# Designing a nanobody against a DUF4248 domain-containing protein

The target is a bacterial DUF4248 domain-containing protein.

Target sequence: MPDEDFKIRSYGFQELAQLYLPHIQPRSASIRLRAWIDRSPELSQKLENLGLLKGCRILTPEMVREIVKVVGKP

Starting nanobody, numbered sequentially along the chain: QVQLVEYGGGSVQAGGYLRLSCVASGSIASYSNMGWYRQAPGKERELVASIVGGILTIYADSVKGRFTISRDNAKNTVYLQMNSLKPEDTAVYYCAAIRRGSRTVDYWGQGTQVTVSS

A model of the two together, with the target as the first chain:
């Protein structure tokens, strides 16, 4: 099988962004993913309610689950 | 066997437009990261655009604002809308299923020729 299972676990924000956007630099990937989340009001609110604050670099498993529900698995 | 099949290539004058389609079958249909690459004669194959989860997109600088990648998961199809075409866009365009978290392409389509004349 060419693809490994994606696991719901804690991720660094940049770590997760790199899984989604492996063709660009890590910081650029983080910027892109954060911009997309900011443009998604429902997801932004859910993540804020789960504790994702401005400048937070770590995503809890529940935050990751909510992102994946909207964006899909990386 | 699993396959990626491209459609929509052809010849067009500069300033024109084309829409490429790529239909995925089998286990490729479940790939989250899909993309379009192109290869002009004598050049390396390069990423043109990719889409992850049907939402997150990347474009080569040379095509930004002119090309749009999109995905219809119900049809297992990835599209590349190419507007304002230029002669330098002339290449063989390949659909690709891209390994999660990597630049590695696991599956390539057969390629479709796009020719843009002045």
């Amino acid at each position: 099988m060419p693809d490994e299972d994606f696991k719901i676990r804690s991720y660094g924000f940049q770590e997760l962004a790199q899984l989604y956007l492996p063709h660009i630099q890590p910081r650029s990937a983080s910027i892109r993913l954060r911009a997309w989340i900011d443009r998604s009001p429902e997801l932004s609110q859910k993540l804020e309610n789960l504790g994702l604050l401005k400048g937070c670099r770590i995503l809890t498993p529940e935050m990751v689950r909510e992102i994946v529900k909207v964006v899909g698995k990386p | 066997q699993v396959q990626l099949v491209e459609y929509g290539g052809g010849s067009v004058q500069a300033g024109g437009y084309l829409r490429l389609s790529c239909v995925a079958s089998g286990s490729i249909a479940s790939y989250s990261n899909m993309g379009w690459y192109r290869q002009a004669p004598g050049k390396e194959r390069e990423l043109v655009a990719s889409i992850v989860g049907g939402i997150l997109t990347i474009y080569a600088d040379s095509v930004k604002g002119r090309f749009t990648i999109s995905r219809d998961n119900a049809k297992n199809t990835v599209y590349l809308q190419m507007n304002s075409l230029k002669p330098e866009d002339t290449a063989v365009y390949y659909c690709a299923a891209i390994r999660r978290g990597s630049r590695t392409v696991d599956y390539w389509g057969q390629g479709t020729q796009v020719t843009v004349s002045s």

All the structures and effects on binding described here come from computation, not from experiment.

## 1. Histidine in place of Tyr31

What happens with histidine in place of the binder's Tyr31, in its first binding loop, CDR1? The starting design has no reliable placement on the target, so we cannot say what the tyrosine touches.

The mutant ranks lower. It has no reliable placement either, which leaves no contacts to explain why the smaller, more polar ring does worse. The starting design remains the best design so far.

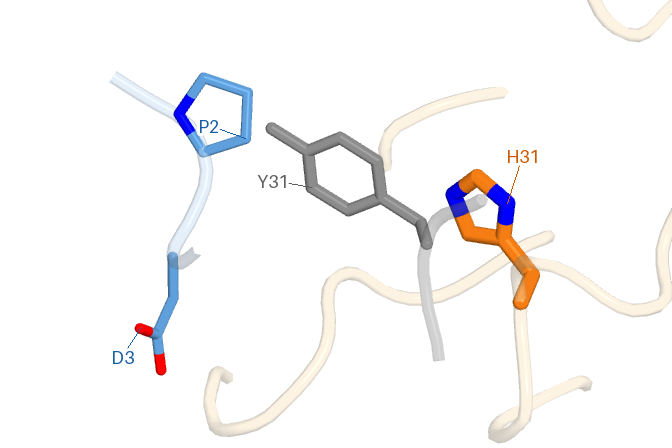
Histidine in place of Tyr31, shown with the target's Pro2 and Asp3; the old side chain is gray, the new one orange and the target's residues blue. In every panel, a dashed line is a polar contact in that particular model; the description keeps to bonds found in a majority of the models.

## 2. Asparagine in place of Ile55

How does the binder fare with asparagine in place of Ile55 in CDR2? This trades a branched hydrocarbon, whose partners are unknown, for a polar amide.

Predicted affinity decreases, and the change is dropped. The position may prefer a hydrophobic side chain, but with the binding mode still uncertain, that is only a guess.

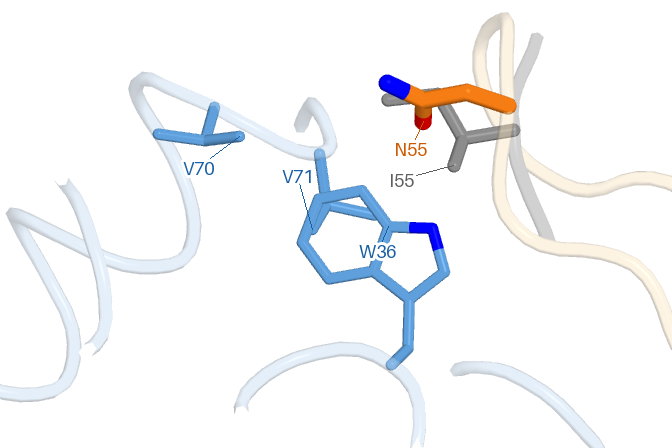
Asparagine in place of Ile55, with the target's Trp36, Val70 and Val71.

## 3. Tyrosine in place of Ile55, glutamate in place of Ser102

What if the binder has tyrosine in place of Ile55, together with glutamate in place of Ser102 in CDR3? Neither original residue has established contacts.

The pair is a poorer predicted binder than the starting design, and its position on the target is unresolved. An aromatic ring and a negative charge arrive together, so we cannot blame either alone.

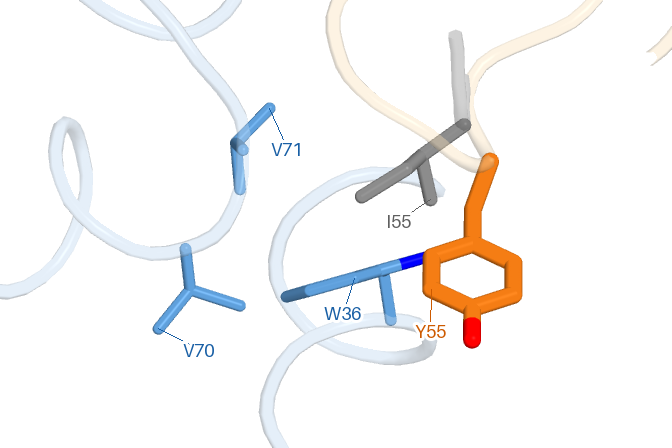
Tyrosine in place of Ile55, with the target's Trp36, Val70 and Val71.

## 4. Serine in place of Arg103

What does serine in place of Arg103 do? The binder's CDR3 gives up a long, positively charged side chain, with no known partner, for a small hydroxyl group.

The modelled interface deteriorates, so the arginine stays. Neither version docks convincingly, and we cannot point to a lost salt bridge or any other specific interaction.

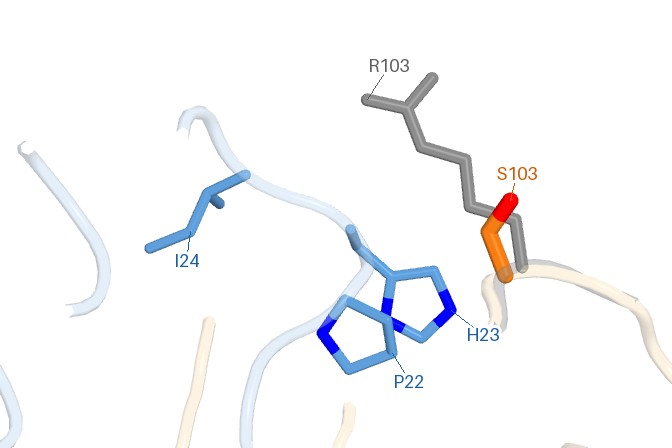
Serine in place of Arg103, with the target's Pro22, His23 and Ile24.

## 5. Methionine in place of Arg100, tyrosine in place of Arg103

Suppose CDR3 carries methionine in place of Arg100 and tyrosine in place of Arg103. We do not know what either arginine touches. What follows from exchanging both charges for bulky, neutral groups?

Together the changes are predicted to destabilize the complex, and neither is kept. The extra hydrophobic surface brings no defined binding mode, and the effects of the two positions cannot be separated.

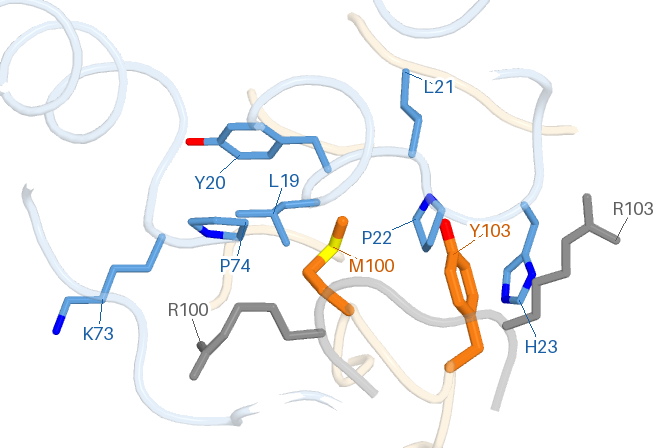
Methionine in place of Arg100 and tyrosine in place of Arg103, with target residues including Leu19, Tyr20, His23, Lys73 and Pro74.

## 6. Threonine in place of Ser32

What comes of threonine in place of the binder's Ser32? This CDR1 residue, whose neighbors on the target are undetermined, keeps its hydroxyl and gains a methyl group.

Conservative as the change is, the mutant ranks below the starting design. Its orientation is too uncertain to show what the methyl group disturbs, if anything.

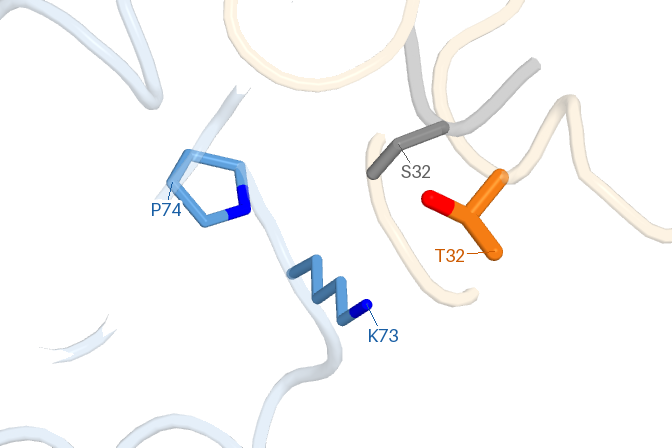
Threonine in place of Ser32, with the target's Lys73 and Pro74.

## 7. Leucine in place of Ser32

And leucine in place of Ser32? Here the same unplaced serine gives way to a larger, purely hydrophobic side chain.

Predicted affinity again decreases, with no trustworthy contacts to inspect. Threonine and leucine are both bigger than serine, so this spot may have little room, though neither model establishes that. Serine is retained.

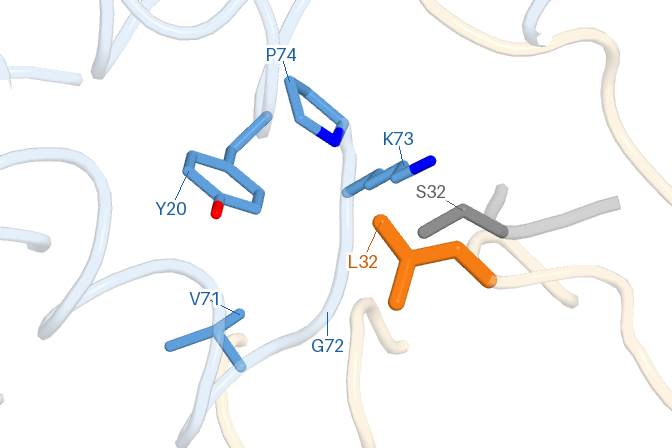
Leucine in place of Ser32, with the target's Tyr20, Val71, Gly72, Lys73 and Pro74.

## 8. Tyrosine in place of Arg99

Antibodies often use tyrosine to cover a target's surface, while arginine offers reach and charge. Which way does tyrosine in place of Arg99, a CDR3 residue with no assigned contacts, move the design?

The result is a poorer predicted binder, and Arg99 stays. The model finds no dependable site for the ring, so the cause remains open.

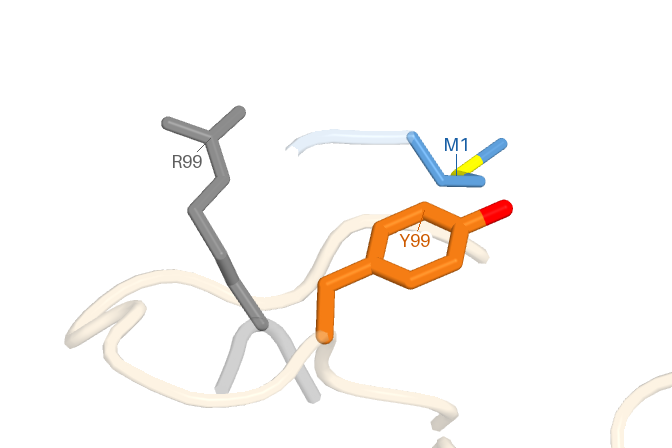
Tyrosine in place of Arg99, with the target's Met1 and the old binder laid onto the new pose.

## 9. Glutamine in place of Arg103

How about glutamine in place of Arg103? It preserves much of the length and some of the hydrogen bonding of that CDR3 arginine, whose partners are still unknown, but removes the charge.

This mutant ranks lower and does not settle on the target. Every replacement at 103 so far is neutral, so the charge may matter, but no contact confirms it.

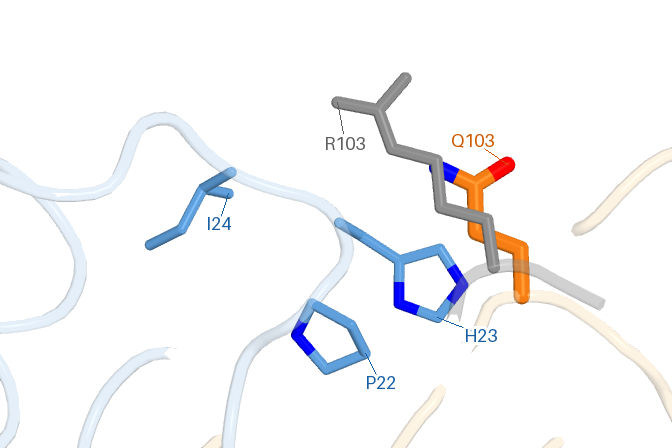
Glutamine in place of Arg103, with the target's Pro22, His23 and Ile24.

## 10. Arginine in place of Gly53, valine in place of Ile55

What happens in CDR2 with arginine in place of Gly53 and valine in place of Ile55? Neither starting residue can be located against the target. One position gains a long, charged side chain while the other loses a carbon.

The modelled interface deteriorates, and both changes are discarded. With the docking still ambiguous, either one could be responsible.

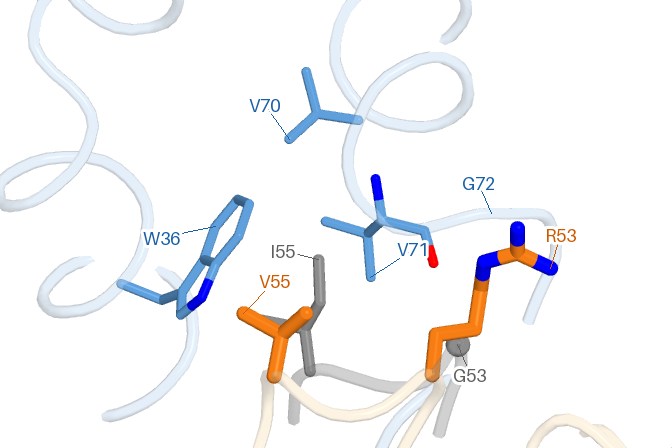
Arginine in place of Gly53 and valine in place of Ile55, with the target's Trp36, Val70, Val71 and Gly72.

## 11. Lysine in place of Val52

What is the effect of lysine in place of Val52? A compact, hydrophobic CDR2 residue with no known target contacts becomes flexible and positively charged.

The change is predicted to destabilize the complex, so valine remains. Burying a charge without a partner is generally costly, but the model is too unsure to tell us whether that happens here.

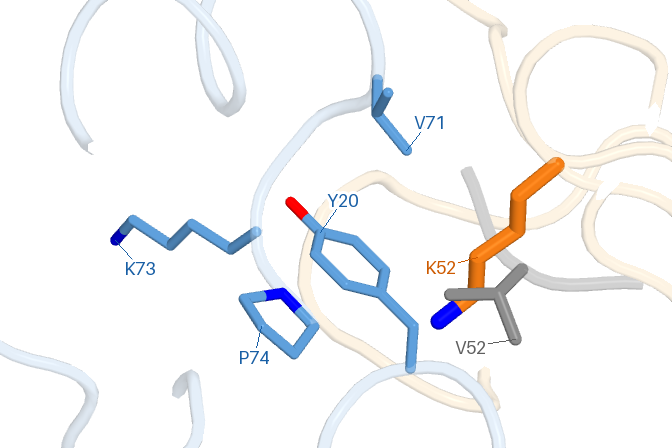
Lysine in place of Val52, with the target's Tyr20, Val71, Lys73 and Pro74.

## 12. Phenylalanine in place of Tyr31

Back in CDR1, what does phenylalanine in place of Tyr31 do? The ring stays and only the hydroxyl goes, though we still cannot say what either touches.

The mutant ranks lower than the starting design and has no clear binding mode. Keeping the ring is evidently not enough. The hydroxyl may contribute, but no partner for it can be named.

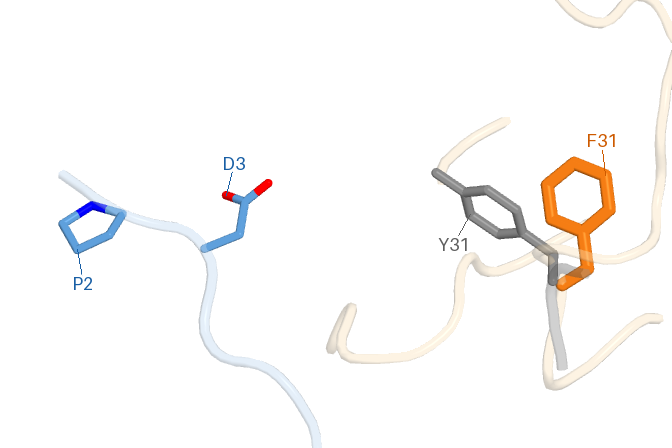
Phenylalanine in place of Tyr31, with the target's Pro2 and Asp3.

## 13. Serine in place of Tyr31

Now consider the converse, serine in place of Tyr31. What if this CDR1 position, with its contacts undefined, keeps a hydroxyl and loses the ring?

Predicted affinity decreases here too. Histidine, phenylalanine and serine all fall short of tyrosine, which suggests that ring and hydroxyl are useful together, although none of these complexes is certain enough to show how.

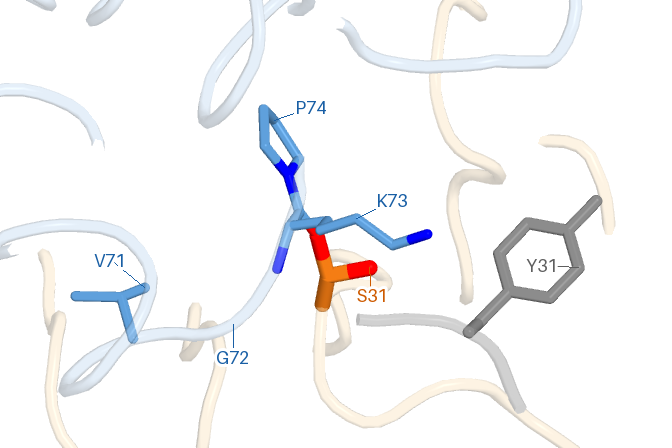
Serine in place of Tyr31, with the target's Val71, Gly72, Lys73 and Pro74 and the old binder laid onto the new pose.

## 14. Leucine in place of Tyr31, tyrosine in place of Arg103

What do we get from leucine in place of Tyr31 combined with tyrosine in place of Arg103? CDR1 loses an aromatic ring and CDR3 gains one, at positions whose partners are unidentified.

We get a poorer predicted binder, again without a credible placement. That agrees with the earlier changes at both positions but isolates neither. The starting design is still the best design so far.

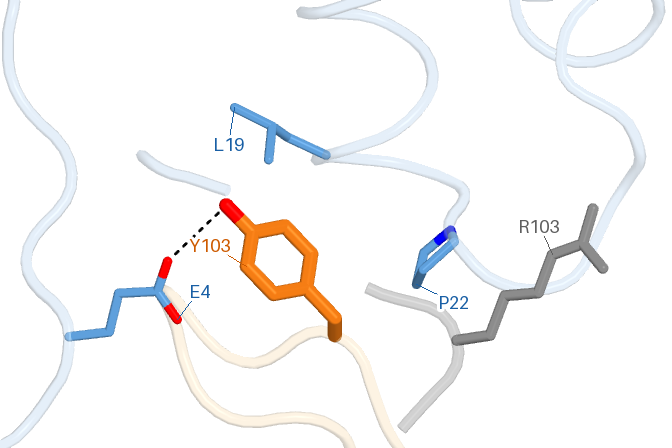
Tyrosine in place of Arg103, with the target's Glu4, Leu19 and Pro22 and the old binder laid onto the new pose.

## 15. Asparagine in place of Gly53

How does the design respond to asparagine in place of Gly53? This CDR2 glycine has no side chain and no established contacts, and it acquires a short amide.

The modelled interface improves greatly, and the nanobody now takes up a well-defined position. Asn53 hydrogen bonds to the target's backbone at Val71 and Lys73, where a helix gives way to a loop. Nearby, the binder's Leu56 rests in a hydrophobic patch.

An amide can both donate and accept hydrogen bonds, which suits exposed backbone, and it probably anchors CDR2 in a way glycine cannot. The earlier arginine here may have had the wrong reach, though it came with a second change. This mutant becomes the best design so far.

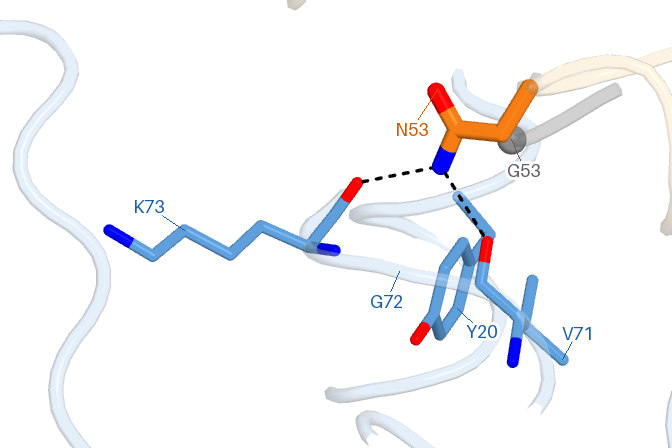
Asparagine in place of Gly53, with the target's Tyr20, Val71, Gly72 and Lys73.

## 16. Serine in place of Asn53, valine in place of Leu56

What happens with serine in place of Asn53 and valine in place of Leu56, both shorter CDR2 side chains? Asn53 bonds to the target's backbone at Val71 and Lys73, while Leu56 nestles among the target's Tyr20, Leu21, Leu33, Trp36 and Val71.

Predicted affinity decreases sharply, and the defined placement is lost. Serine may be too short to reach the backbone, and valine may leave the hydrophobic patch underfilled. Either could account for the result, and this mutant cannot distinguish them. Asn53 and Leu56 stay.

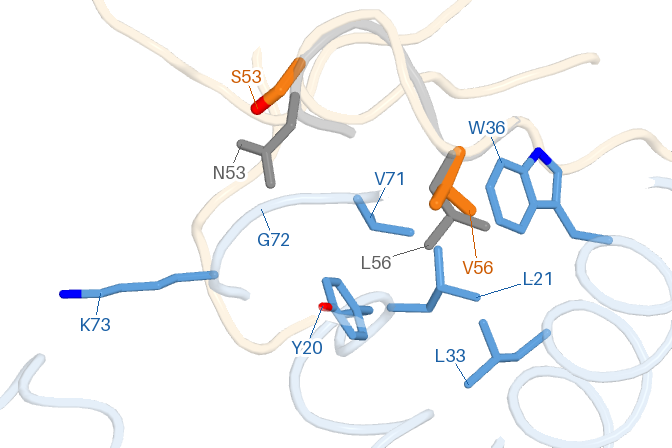
Serine in place of Asn53 and valine in place of Leu56, laid onto the earlier design's pose, with target residues including Tyr20, Leu21, Trp36, Val71 and Lys73.

## 17. Valine in place of Asn33, valine in place of Ile58

What about valine in place of Asn33 in CDR1, along with valine in place of Ile58 in CDR2? The binder's Asn33 only grazes the target's Tyr20, Pro22 and His23. Ile58 lies against the target's Leu21, Ile24 and Arg32.

The mutant ranks higher and, with both changes, becomes the best design so far. Val33 just brushes His23, and Val58 keeps the partners the isoleucine had. The new contacts are elsewhere: the binder's framework residue Leu47 meets the target's Ile24, and the binder's Thr57 hydrogen bonds to the target's Arg39 through both backbone and side chain.

The nanobody may be seating itself a little differently, but we cannot tell which valine allows it.

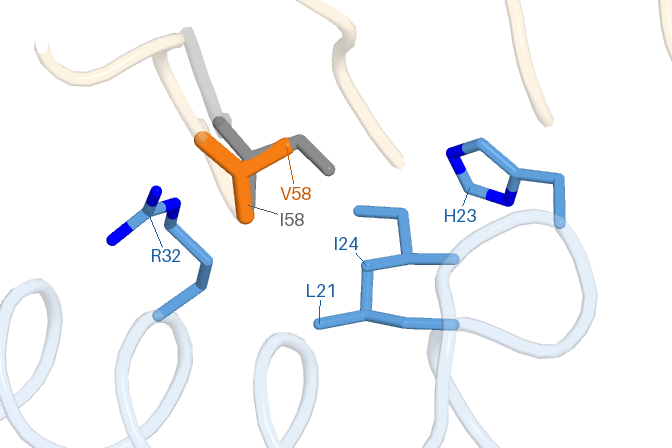
Valine in place of Ile58, with the target's Leu21, His23, Ile24 and Arg32.

## 18. Isoleucine in place of Val33

The binder's Val33 makes only glancing contact with the target's His23. What does isoleucine in place of Val33, one carbon larger, do in CDR1?

It is predicted to stabilize the complex, and the mutant takes over as the best design so far. Ile33 sits against both Pro22 and His23 in a target loop. Their rings offer surfaces that a hydrocarbon can cover, and the added length probably closes a gap left by valine. Asparagine, short and polar, also made only light contact here.

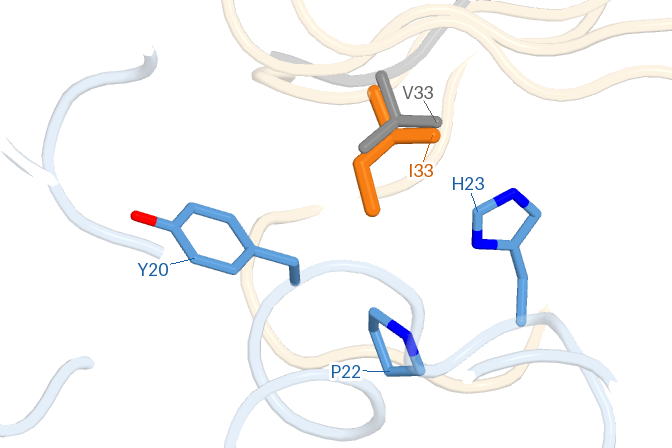
Isoleucine in place of Val33, with the target's Tyr20, Pro22 and His23.

## 19. Aspartate in place of Val58

Val58 in CDR2 touches the target's Leu21, Ile24 and Arg32. With two hydrophobic neighbors and a positively charged one, how does aspartate in place of Val58 fare?

The mutant is a far poorer predicted binder, and its placement becomes unreliable. A salt bridge to Arg32 is conceivable, but the cost of stripping water from a carboxylate beside Leu21 and Ile24 probably outweighs it. Both isoleucine and valine fit here, which points to a hydrophobic site. The aspartate is dropped.

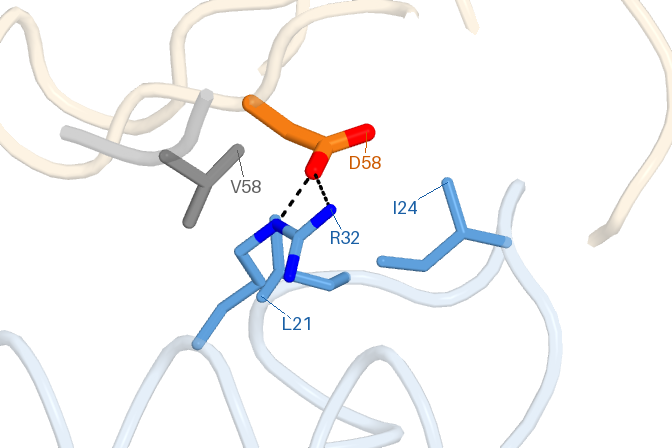
Aspartate in place of Val58, with the target's Leu21, Ile24 and Arg32.

## What does this target want from a binder?

The best design overall is mutant 18, which has isoleucine in place of Asn33, asparagine in place of Gly53 and valine in place of Ile58. It ranks far above the starting design, and its interface is predicted with confidence.

Final sequence: QVQLVEYGGGSVQAGGYLRLSCVASGSIASYSIMGWYRQAPGKERELVASIVNGILTVYADSVKGRFTISRDNAKNTVYLQMNSLKPEDTAVYYCAAIRRGSRTVDYWGQGTQVTVSS

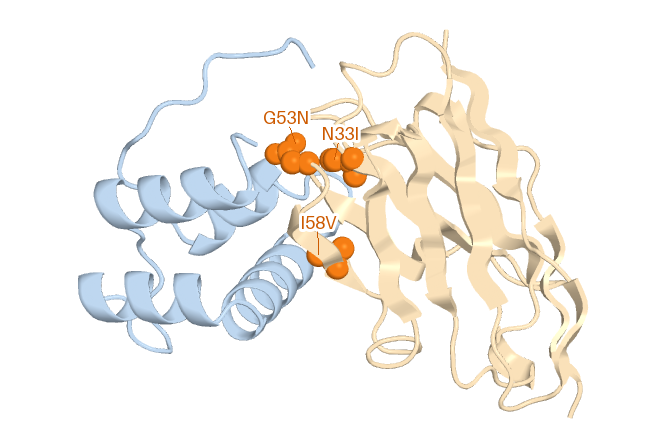
The whole final complex, with the target pale blue, the binder pale orange and the side chains that differ from the start as orange spheres.

The predictions favor an interface carried mainly by CDR2. Asparagine at binder position 53, bonding to the target's backbone at Val71 and Lys73, is the clearest gain from a single change. Beside it the models favor hydrophobic side chains: Ile55 against the target's Trp36, Val70 and Val71, Leu56 in the patch around Tyr20, Leu21 and Trp36, and Val58 against Leu21 and Ile24. Ile55 also hydrogen bonds to Trp36 through its backbone, and Thr57 supplies a polar link to the target's Arg39.

The target's loop from Pro22 to Ile24 is best served by a hydrophobic residue as long as isoleucine at binder position 33. The binder's Leu47 covers Ile24, Ile98 leans on His23, and Ser50 hydrogen bonds to that histidine, though none of these was varied. From CDR3, Arg100 reaches the target's backbone at Lys73 and Pro74.

Above all, the predictions argue against a negative charge at binder position 58 and against shortening 53 and 56 together. They also favor leaving the binder's Tyr31, Ser32, Val52, Ile55, Arg99 and Arg103 alone, a weaker lesson because those changes were compared before the nanobody had a defined place on the target.